# Minibinder substitutions against a Listeria aquatica AraC family protein

A tyrosine, flanked by two phenylalanines on the folded surface, is the landmark of this site on an AraC family helix-turn-helix regulatory protein from Listeria aquatica. The sequence may represent just one domain. The binder has 68 residues in three helices. All structures and binding outcomes here come from computation, and none has been measured.

Target: MQVTDLQIKTIASNVGFRSFPSFNRQFKQLYKETPKEYHKKASKKAEPTLAFQIYMYMTENFKLDLSLSSLEKVFFTSRKNIEQALQTTFQMNARELATFIKISYTKSFIQTTSLSFSQISDLAGFTSVRSFNRAFLGEVGMTPREYKKSLPE

Starting binder: MNKKLRKRLKSLLKLVFPDPEEVDSKVDWFEEKFEKLANGKPTREDMEEFQDMFIILKFLMKLEEAKQ

In silico complex, binder last:
Amino acid sequence: MQVTDLQIKTIASNVGFRSFPSFNRQFKQLYKETPKEYHKKASKKAEPTLAFQIYMYMTENFKLDLSLSSLEKVFFTSRKNIEQALQTTFQMNARELATFIKISYTKSFIQTTSLSFSQISDLAGFTSVRSFNRAFLGEVGMTPREYKKSLPE
Amino acid sequence: MNKKLRKRLKSLLKLVFPDPEEVDSKVDWFEEKFEKLANGKPTREDMEEFQDMFIILKFLMKLEEAKQ
Repeated sequence: MQVTDLQIKTIASNVGFRSFPSFNRQFKQLYKETPKEYHKKASKKAEPTLAFQIYMYMTENFKLDLSLSSLEKVFFTSRKNIEQALQTTFQMNARELATFIKISYTKSFIQTTSLSFSQISDLAGFTSVRSFNRAFLGEVGMTPREYKKSLPE
Repeated sequence: MNKKLRKRLKSLLKLVFPDPEEVDSKVDWFEEKFEKLANGKPTREDMEEFQDMFIILKFLMKLEEAKQ
């Protein structure tokens, strides 16, 4: 068992998870001197790739609309450029990356809270428990209930 | 990853790891994953490991705020 898994459960129980968007913004301030979040020169060596910029945007804003249309507006670039960047770096399209990120948060919620799967689905920005269950099975290879049972005590 | 971020990571990880060598090892590990995602070609496993640590760090920032 990784020490972080046990310590995450302890930390989450003590502080709660109601403020994920606020917490994400505070963490983002630690990256202020790294990539500018939008409209940056893509070729600077000190700047992360477009793919990573999209990745960080999605992980900071996973409850927002992460459609290609929204990403085009956020990054002022074409959906073709977005999909090419994500395919080159992550071998994923935008929907797959967004799903990966949302499911990673739900795994953490299962490990660290006593919330119902319906509540976890809602916190992660899924439109329904059914869509959450389907996405979780696809990304993790087991149901949320099976995953919870597989966790060490 | 910049020097401010590295220093902040150490501060956060000291909240749960009393051994300074373990803290340094975890910071080095996270920096490796961060650079791979930011500038390399991460595997699915690299992405999962980065995401797990990133979420942990979010939780530690919240805990630090609660202690203030």

The tyrosine is target Y55, and its neighbours are F52 and F90. Binder helix 2 rests on F52 and Y55, while helix 3 runs from target F100 past Y55 to F23 and V15. Substitutions always refer to the binder, and each mutant is built on and compared with the best design so far.

1. Q51→E/I56→L/F59→K. This mutant is far less likely to bind, by the model, and is dropped. All three positions lie in helix 3. Originally Q51 hydrogen-bonds to target Y55, T59 and S104, I56 touches target T4 and I8, and F59 meets target I8, F17, F20 and S108. No reliable placement emerges for the mutant. Two new charges at the interface may be costly, but the effects cannot be separated.

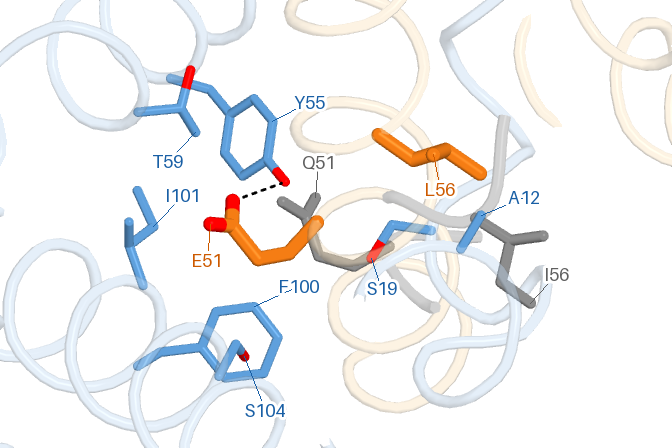
Q51→E and I56→L near target Y55, T59 and S104, with old side chains in gray, new ones in orange and target residues in blue. Only one of the repeated predictions is pictured each time, with dashes for its possible hydrogen bonds; only those that persist from model to model count as bonds in the text.

2. L5→A/Q51→D/L60→Y. The predicted chance of binding falls sharply, and the starting design stays. Alanine shortens a helix 1 side chain that lay against target L30 and Y31, tyrosine adds bulk where L60 met target I11, and aspartate replaces the neutral amide at 51 with a shorter acid. Any of these could matter, and the complex is too uncertain to show new contacts.

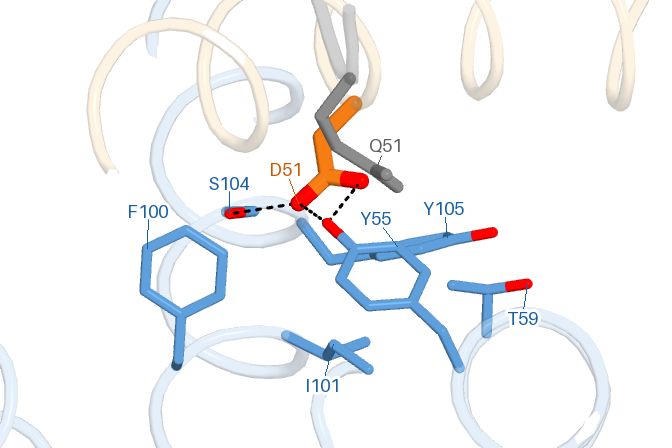
Q51→D among target Y55, T59, F100 and S104.

3. L37→K/Q51→M/L63→R. The model rates binding much less likely and finds no convincing arrangement, so the mutant is set aside. L37 in helix 2 had covered target F52 and Y55, and L63 in helix 3 had covered target I11 and V15. Charges probably suit these nonpolar patches poorly, although methionine also gives up the hydrogen bonds of Q51.

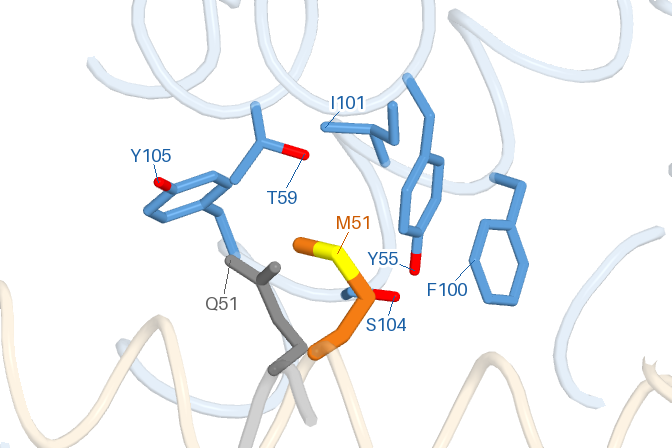
Q51→M beside target Y55, T59, S104 and Y105.

4. F59→K. By the model, this mutant is more likely to bind, and it becomes the best design so far. The ring's contacts with target I8, F17 and F20 give way to hydrogen bonds from lysine to target S108 and T112. A flexible chain with a polar tip may fit better beside these hydroxyls. The result suggests that the other two substitutions were the trouble in mutant 1.

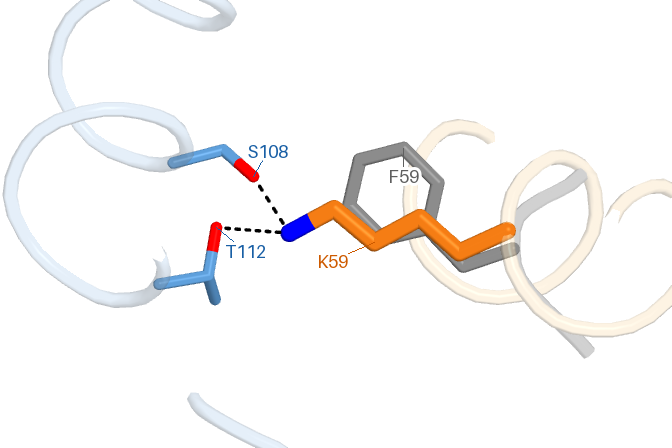
F59→K with target S108 and T112, the old binder overlaid on the new pose.

5. E64→Q. Predicted binding is essentially unchanged, and the substitution is not kept. E64, late in helix 3, lay against target F17 and F20. The binder shifts and glutamine finds no lasting partner, so that contact appears dispensable.

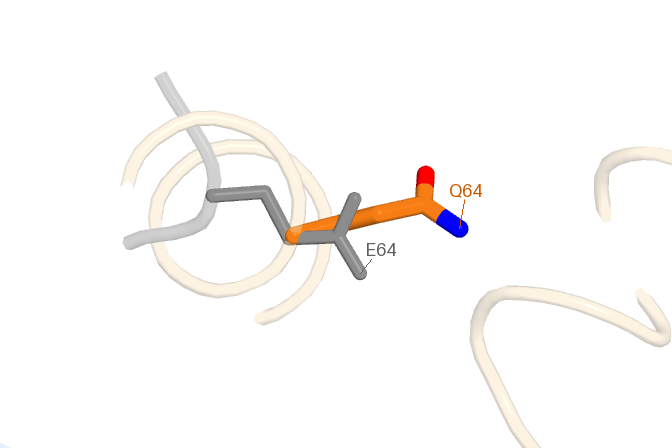
E64→Q, with the old binder overlaid on the new pose and no target residue near enough to draw.

6. F34→L/Q51→M. The model finds this pair about as likely to bind, and mutant 4 stays. In a shifted pose, the smaller leucine in helix 2 keeps target F52 but loses L30 and Y31. Methionine trades three hydrogen bonds for packing against target Y55, T59, F100, S104 and Y105. Position 51 can evidently do without those bonds, which casts suspicion on the two charges in mutant 3.

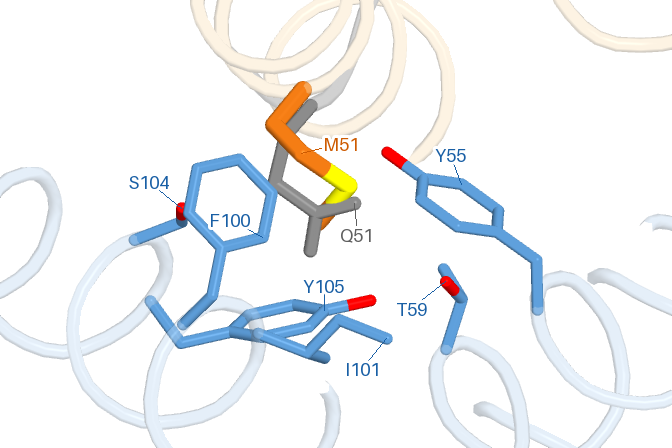
Q51→M surrounded by target Y55, T59, F100, S104 and Y105.

7. Q51→F/E64→R. The computed likelihood of binding holds level, and neither substitution is adopted here. Phenylalanine replaces the hydrogen bonds with packing on target T59, I101, S104 and Y105, and the backbone of binder M47 now bonds to target Y55. Arginine touches target V15 and F17, where glutamate touched F17 and F20. The pocket at 51 seems to have room for a ring.

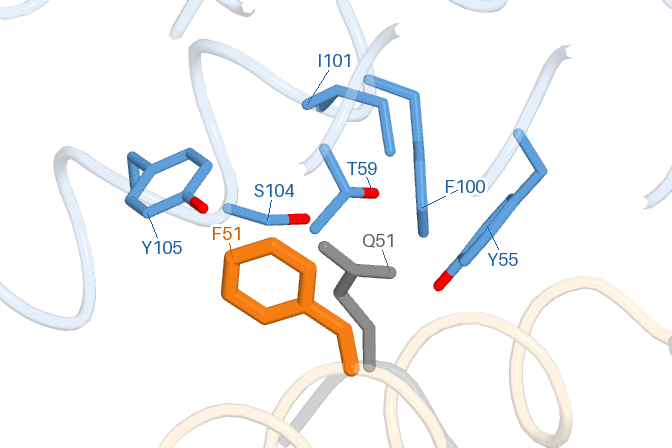
Q51→F among target Y55, T59, I101, S104 and Y105.

8. P42→Y. This one substitution makes binding far less likely in the model and is discarded. P42, in the loop between helices 2 and 3, sat against target T89 and F90. The mutant has no dependable pose. Proline may hold the turn in shape, or tyrosine may be too large for the space.

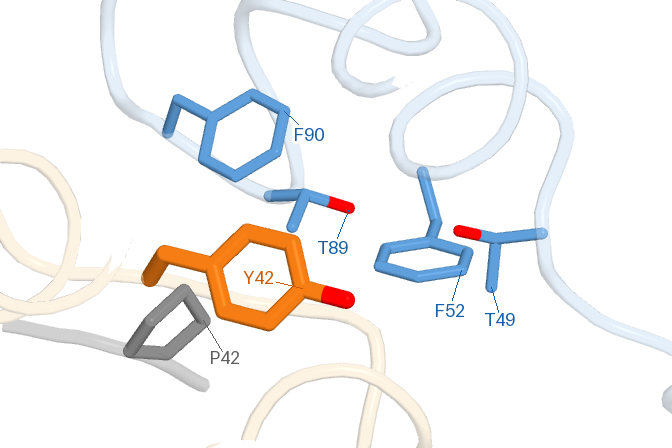
P42→Y near target T89 and F90, the mutant overlaid on the earlier design's pose.

9. Q51→E. Binding becomes much less likely, by the model, and mutant 4 remains the best design so far. Glutamate is almost the same shape as glutamine, yet no trustworthy complex forms. It cannot donate hydrogen bonds when charged, but methionine and phenylalanine are tolerated without them. The likelier problem is a negative charge buried among target Y55, F100 and S104, which could also account for mutants 1 and 2.

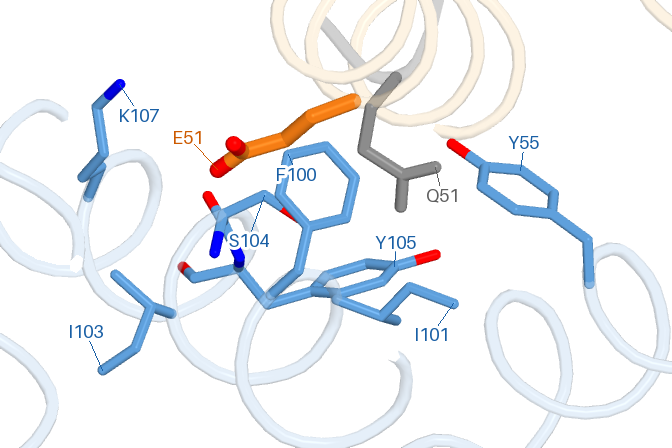
Q51→E near target Y55, F100 and S104, the mutant overlaid on the earlier design's pose.

10. L37→M/Q51→F. The model judges this mutant more likely to bind, and both substitutions are carried forward. The pose shifts, and methionine keeps target F52 and Y55 while also reaching F90. F51 sits as in mutant 7, again with binder M47 bonding to target Y55 and binder F50 meeting target F52. Since that mutant brought no gain, M37 may contribute, but it is never tested alone.

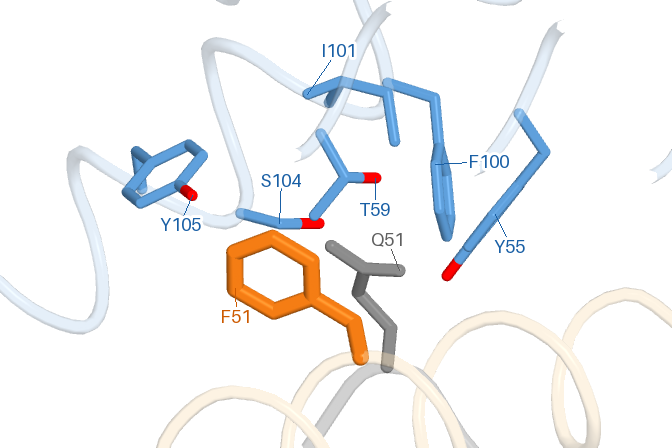
Q51→F with target T59, I101, S104 and Y105.

11. F50→Y/F51→I/K59→R. These helix 3 substitutions leave the binder less likely to bind in the model, and they are rejected. Y50 loses target M56, and I51 exchanges target T59 for Y55. Arginine meets target I11 and hydrogen-bonds to T112, which lysine by now only grazes. The binder moves, breaking the bonds from its A38 and R44 to the backbones of target T49 and E139, a loss that may outweigh the gains.

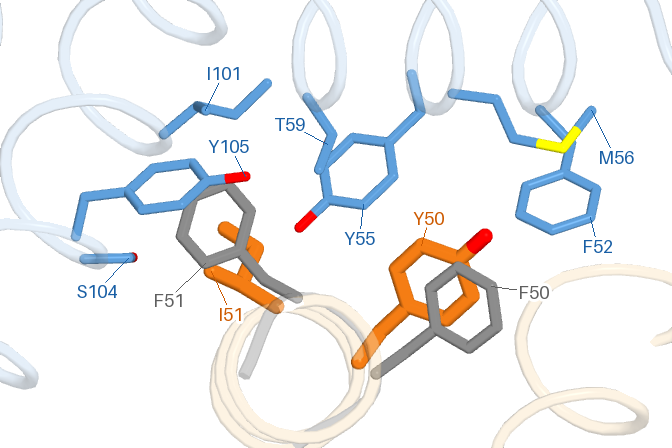
F51→I and F50→Y beside target F52, Y55, M56 and T59.

12. N2→S/K3→E/K26→M. The model sees no real difference in the chance of binding, so mutant 10 stays. Although the pose shifts, position 2 still only brushes the target near E33. Positions 3 and 26, in helices 1 and 2, have no persistent contact before or after, which probably explains why altering their charge matters little.

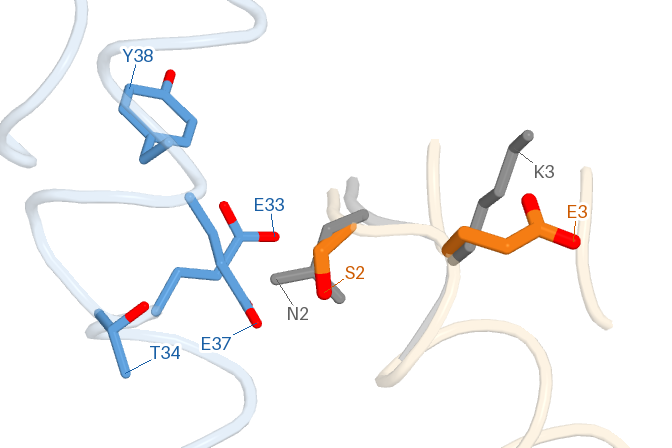
N2→S and K3→E near target E33, T34 and E37.

13. F51→Q/F54→K/K59→F. Binding is less likely, by the model, and the mutant is not kept. Q51 regains hydrogen bonds to target Y55 and S104, while F59 rests on target T112. K54, in helix 3, bonds to target T59 and forms a salt bridge with E60, but gives up target F27. In the shifted pose, binder M47 also loses target Y55. The polar gains apparently do not repay the lost packing, though undoing two earlier substitutions clouds the role of K54.

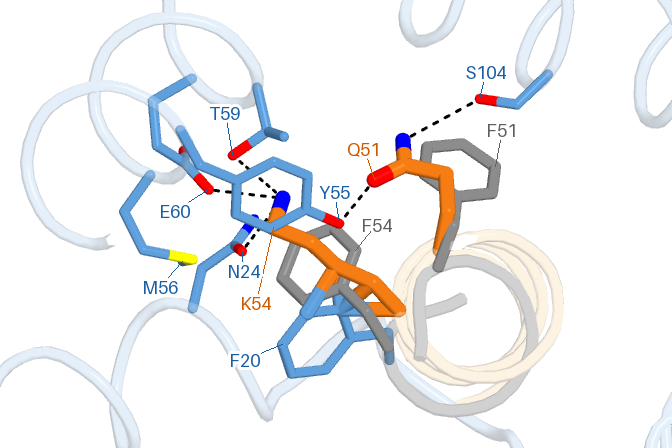
F54→K and F51→Q with target Y55, T59, E60 and S104.

14. E48→W/F51→I. The modelled likelihood of binding drops, and mutant 10 stands. Tryptophan, early in helix 3, extends the contact with target F100 to S104, K107 and E139. Isoleucine touches the same residues as phenylalanine did, so the contacts do not explain the drop. Both mutants containing I51 fare worse, hinting that a branched side chain fills the pocket less well than a ring.

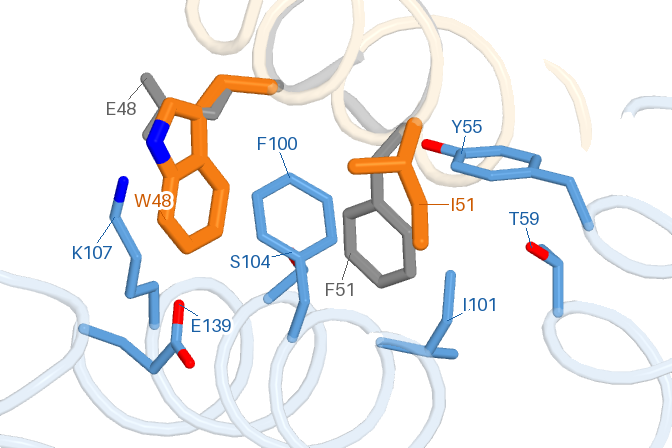
F51→I and E48→W near target F100, S104, K107 and E139.

15. F34→M/N39→D/F50→L. The model makes this mutant far less likely to bind, and it is dropped. M34 adds target F27 to Y31 and F52, but L50 loses target M56. D39, at the end of helix 2, gives up a faint contact with target E47 and P48, perhaps repelled by the glutamate. The binder shifts and, as in mutant 11, its bonds to target T49 and E139 backbones break. No single substitution can be blamed.

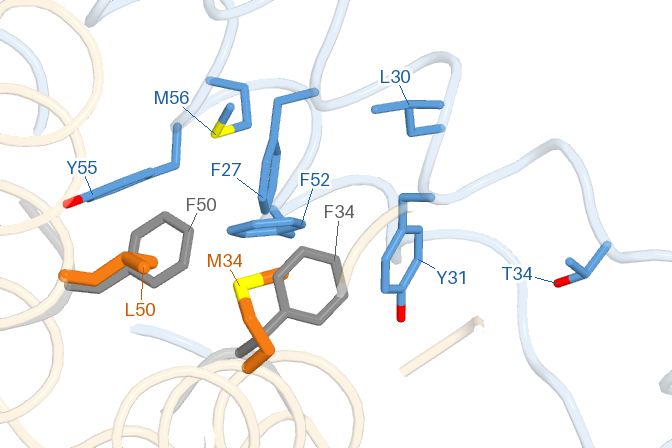
F34→M and F50→L among target F27, Y31, F52 and M56.

16. N2→S/N39→Y/K41→I. This mutant is more likely to bind, by the model, and becomes the best design so far. Where asparagine hardly reached the target, Y39 lies along the loop at target K45, E47 and P48 and hydrogen-bonds to the backbone of A46. S2 settles against target E33, and I41, in the binder's loop, lightly touches target T88, T89 and Q91. Tyrosine, with both a broad ring and a hydroxyl, is the most plausible contributor, but it is not isolated.

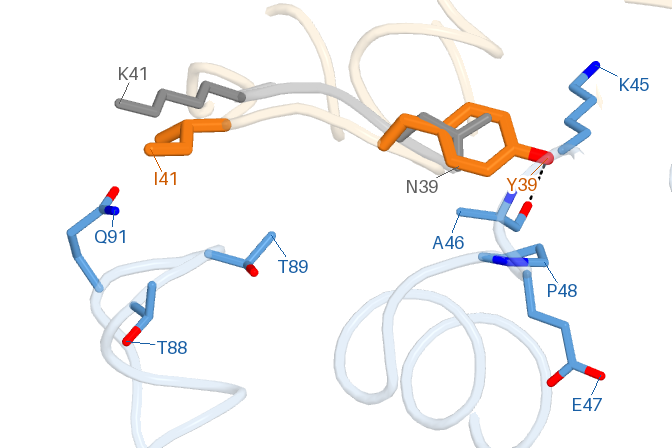
N39→Y and K41→I beside target K45 to P48, T88, T89 and Q91.

17. P18→D/L57→V. The predicted chance of binding stays about the same, and neither substitution is kept. Position 18, in the loop after helix 1, has no stable target contact in either form. In helix 3, V57 meets target F27, whereas leucine only skimmed F23. Small contacts come and go elsewhere, with no evident net benefit.

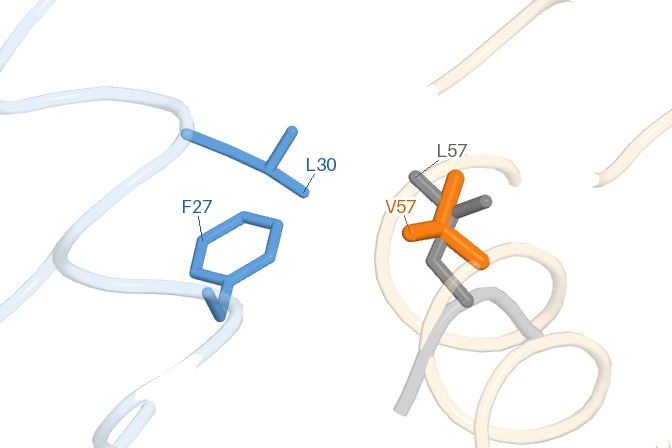
L57→V near target F27 and L30.

The best design overall is mutant 16, carrying N2→S/L37→M/N39→Y/K41→I/Q51→F/F59→K. By the model, it is far more likely to bind than the starting design, and its interface is predicted with confidence.

Final binder: MSKKLRKRLKSLLKLVFPDPEEVDSKVDWFEEKFEKMAYGIPTREDMEEFFDMFIILKKLMKLEEAKQ

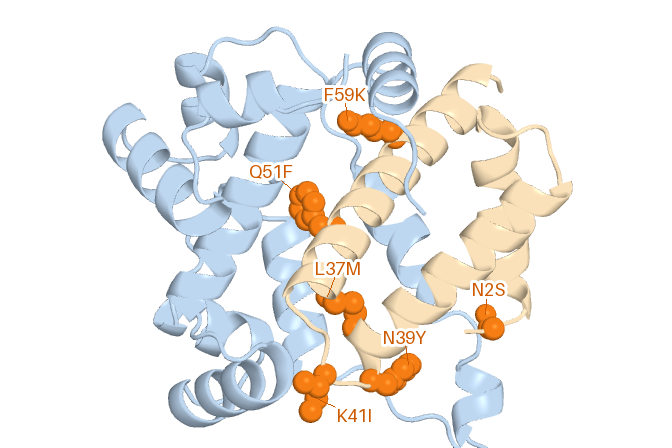
The final complex, with the target in pale blue, the binder in pale orange and the side chains that differ from the start as orange spheres.

For this target, the predictions favor a nonpolar core of binder F34, M37, M47, F50 and F54, spread over target F52, Y55, F90, M56 and F27. Position 51 needs an uncharged side chain, with phenylalanine in the best design and glutamine or methionine tolerated. Position 59 does better with lysine than phenylalanine, although its partners vary and it ends up against target I11 and F17. At the rim, the favored design has proline at 42, tyrosine at 39, and A38 and R44 anchored to target T49 and E139.

The clearest things to avoid are an acid at 51 and tyrosine at 42. Combined substitutions also caution against charges at 37, 54 and 63, aspartate at 39, isoleucine at 51 and replacing F50. Positions 3, 18, 26 and 64 appear tolerant. Extra contacts alone do not ensure better predicted binding, particularly when the binder shifts off its backbone anchors.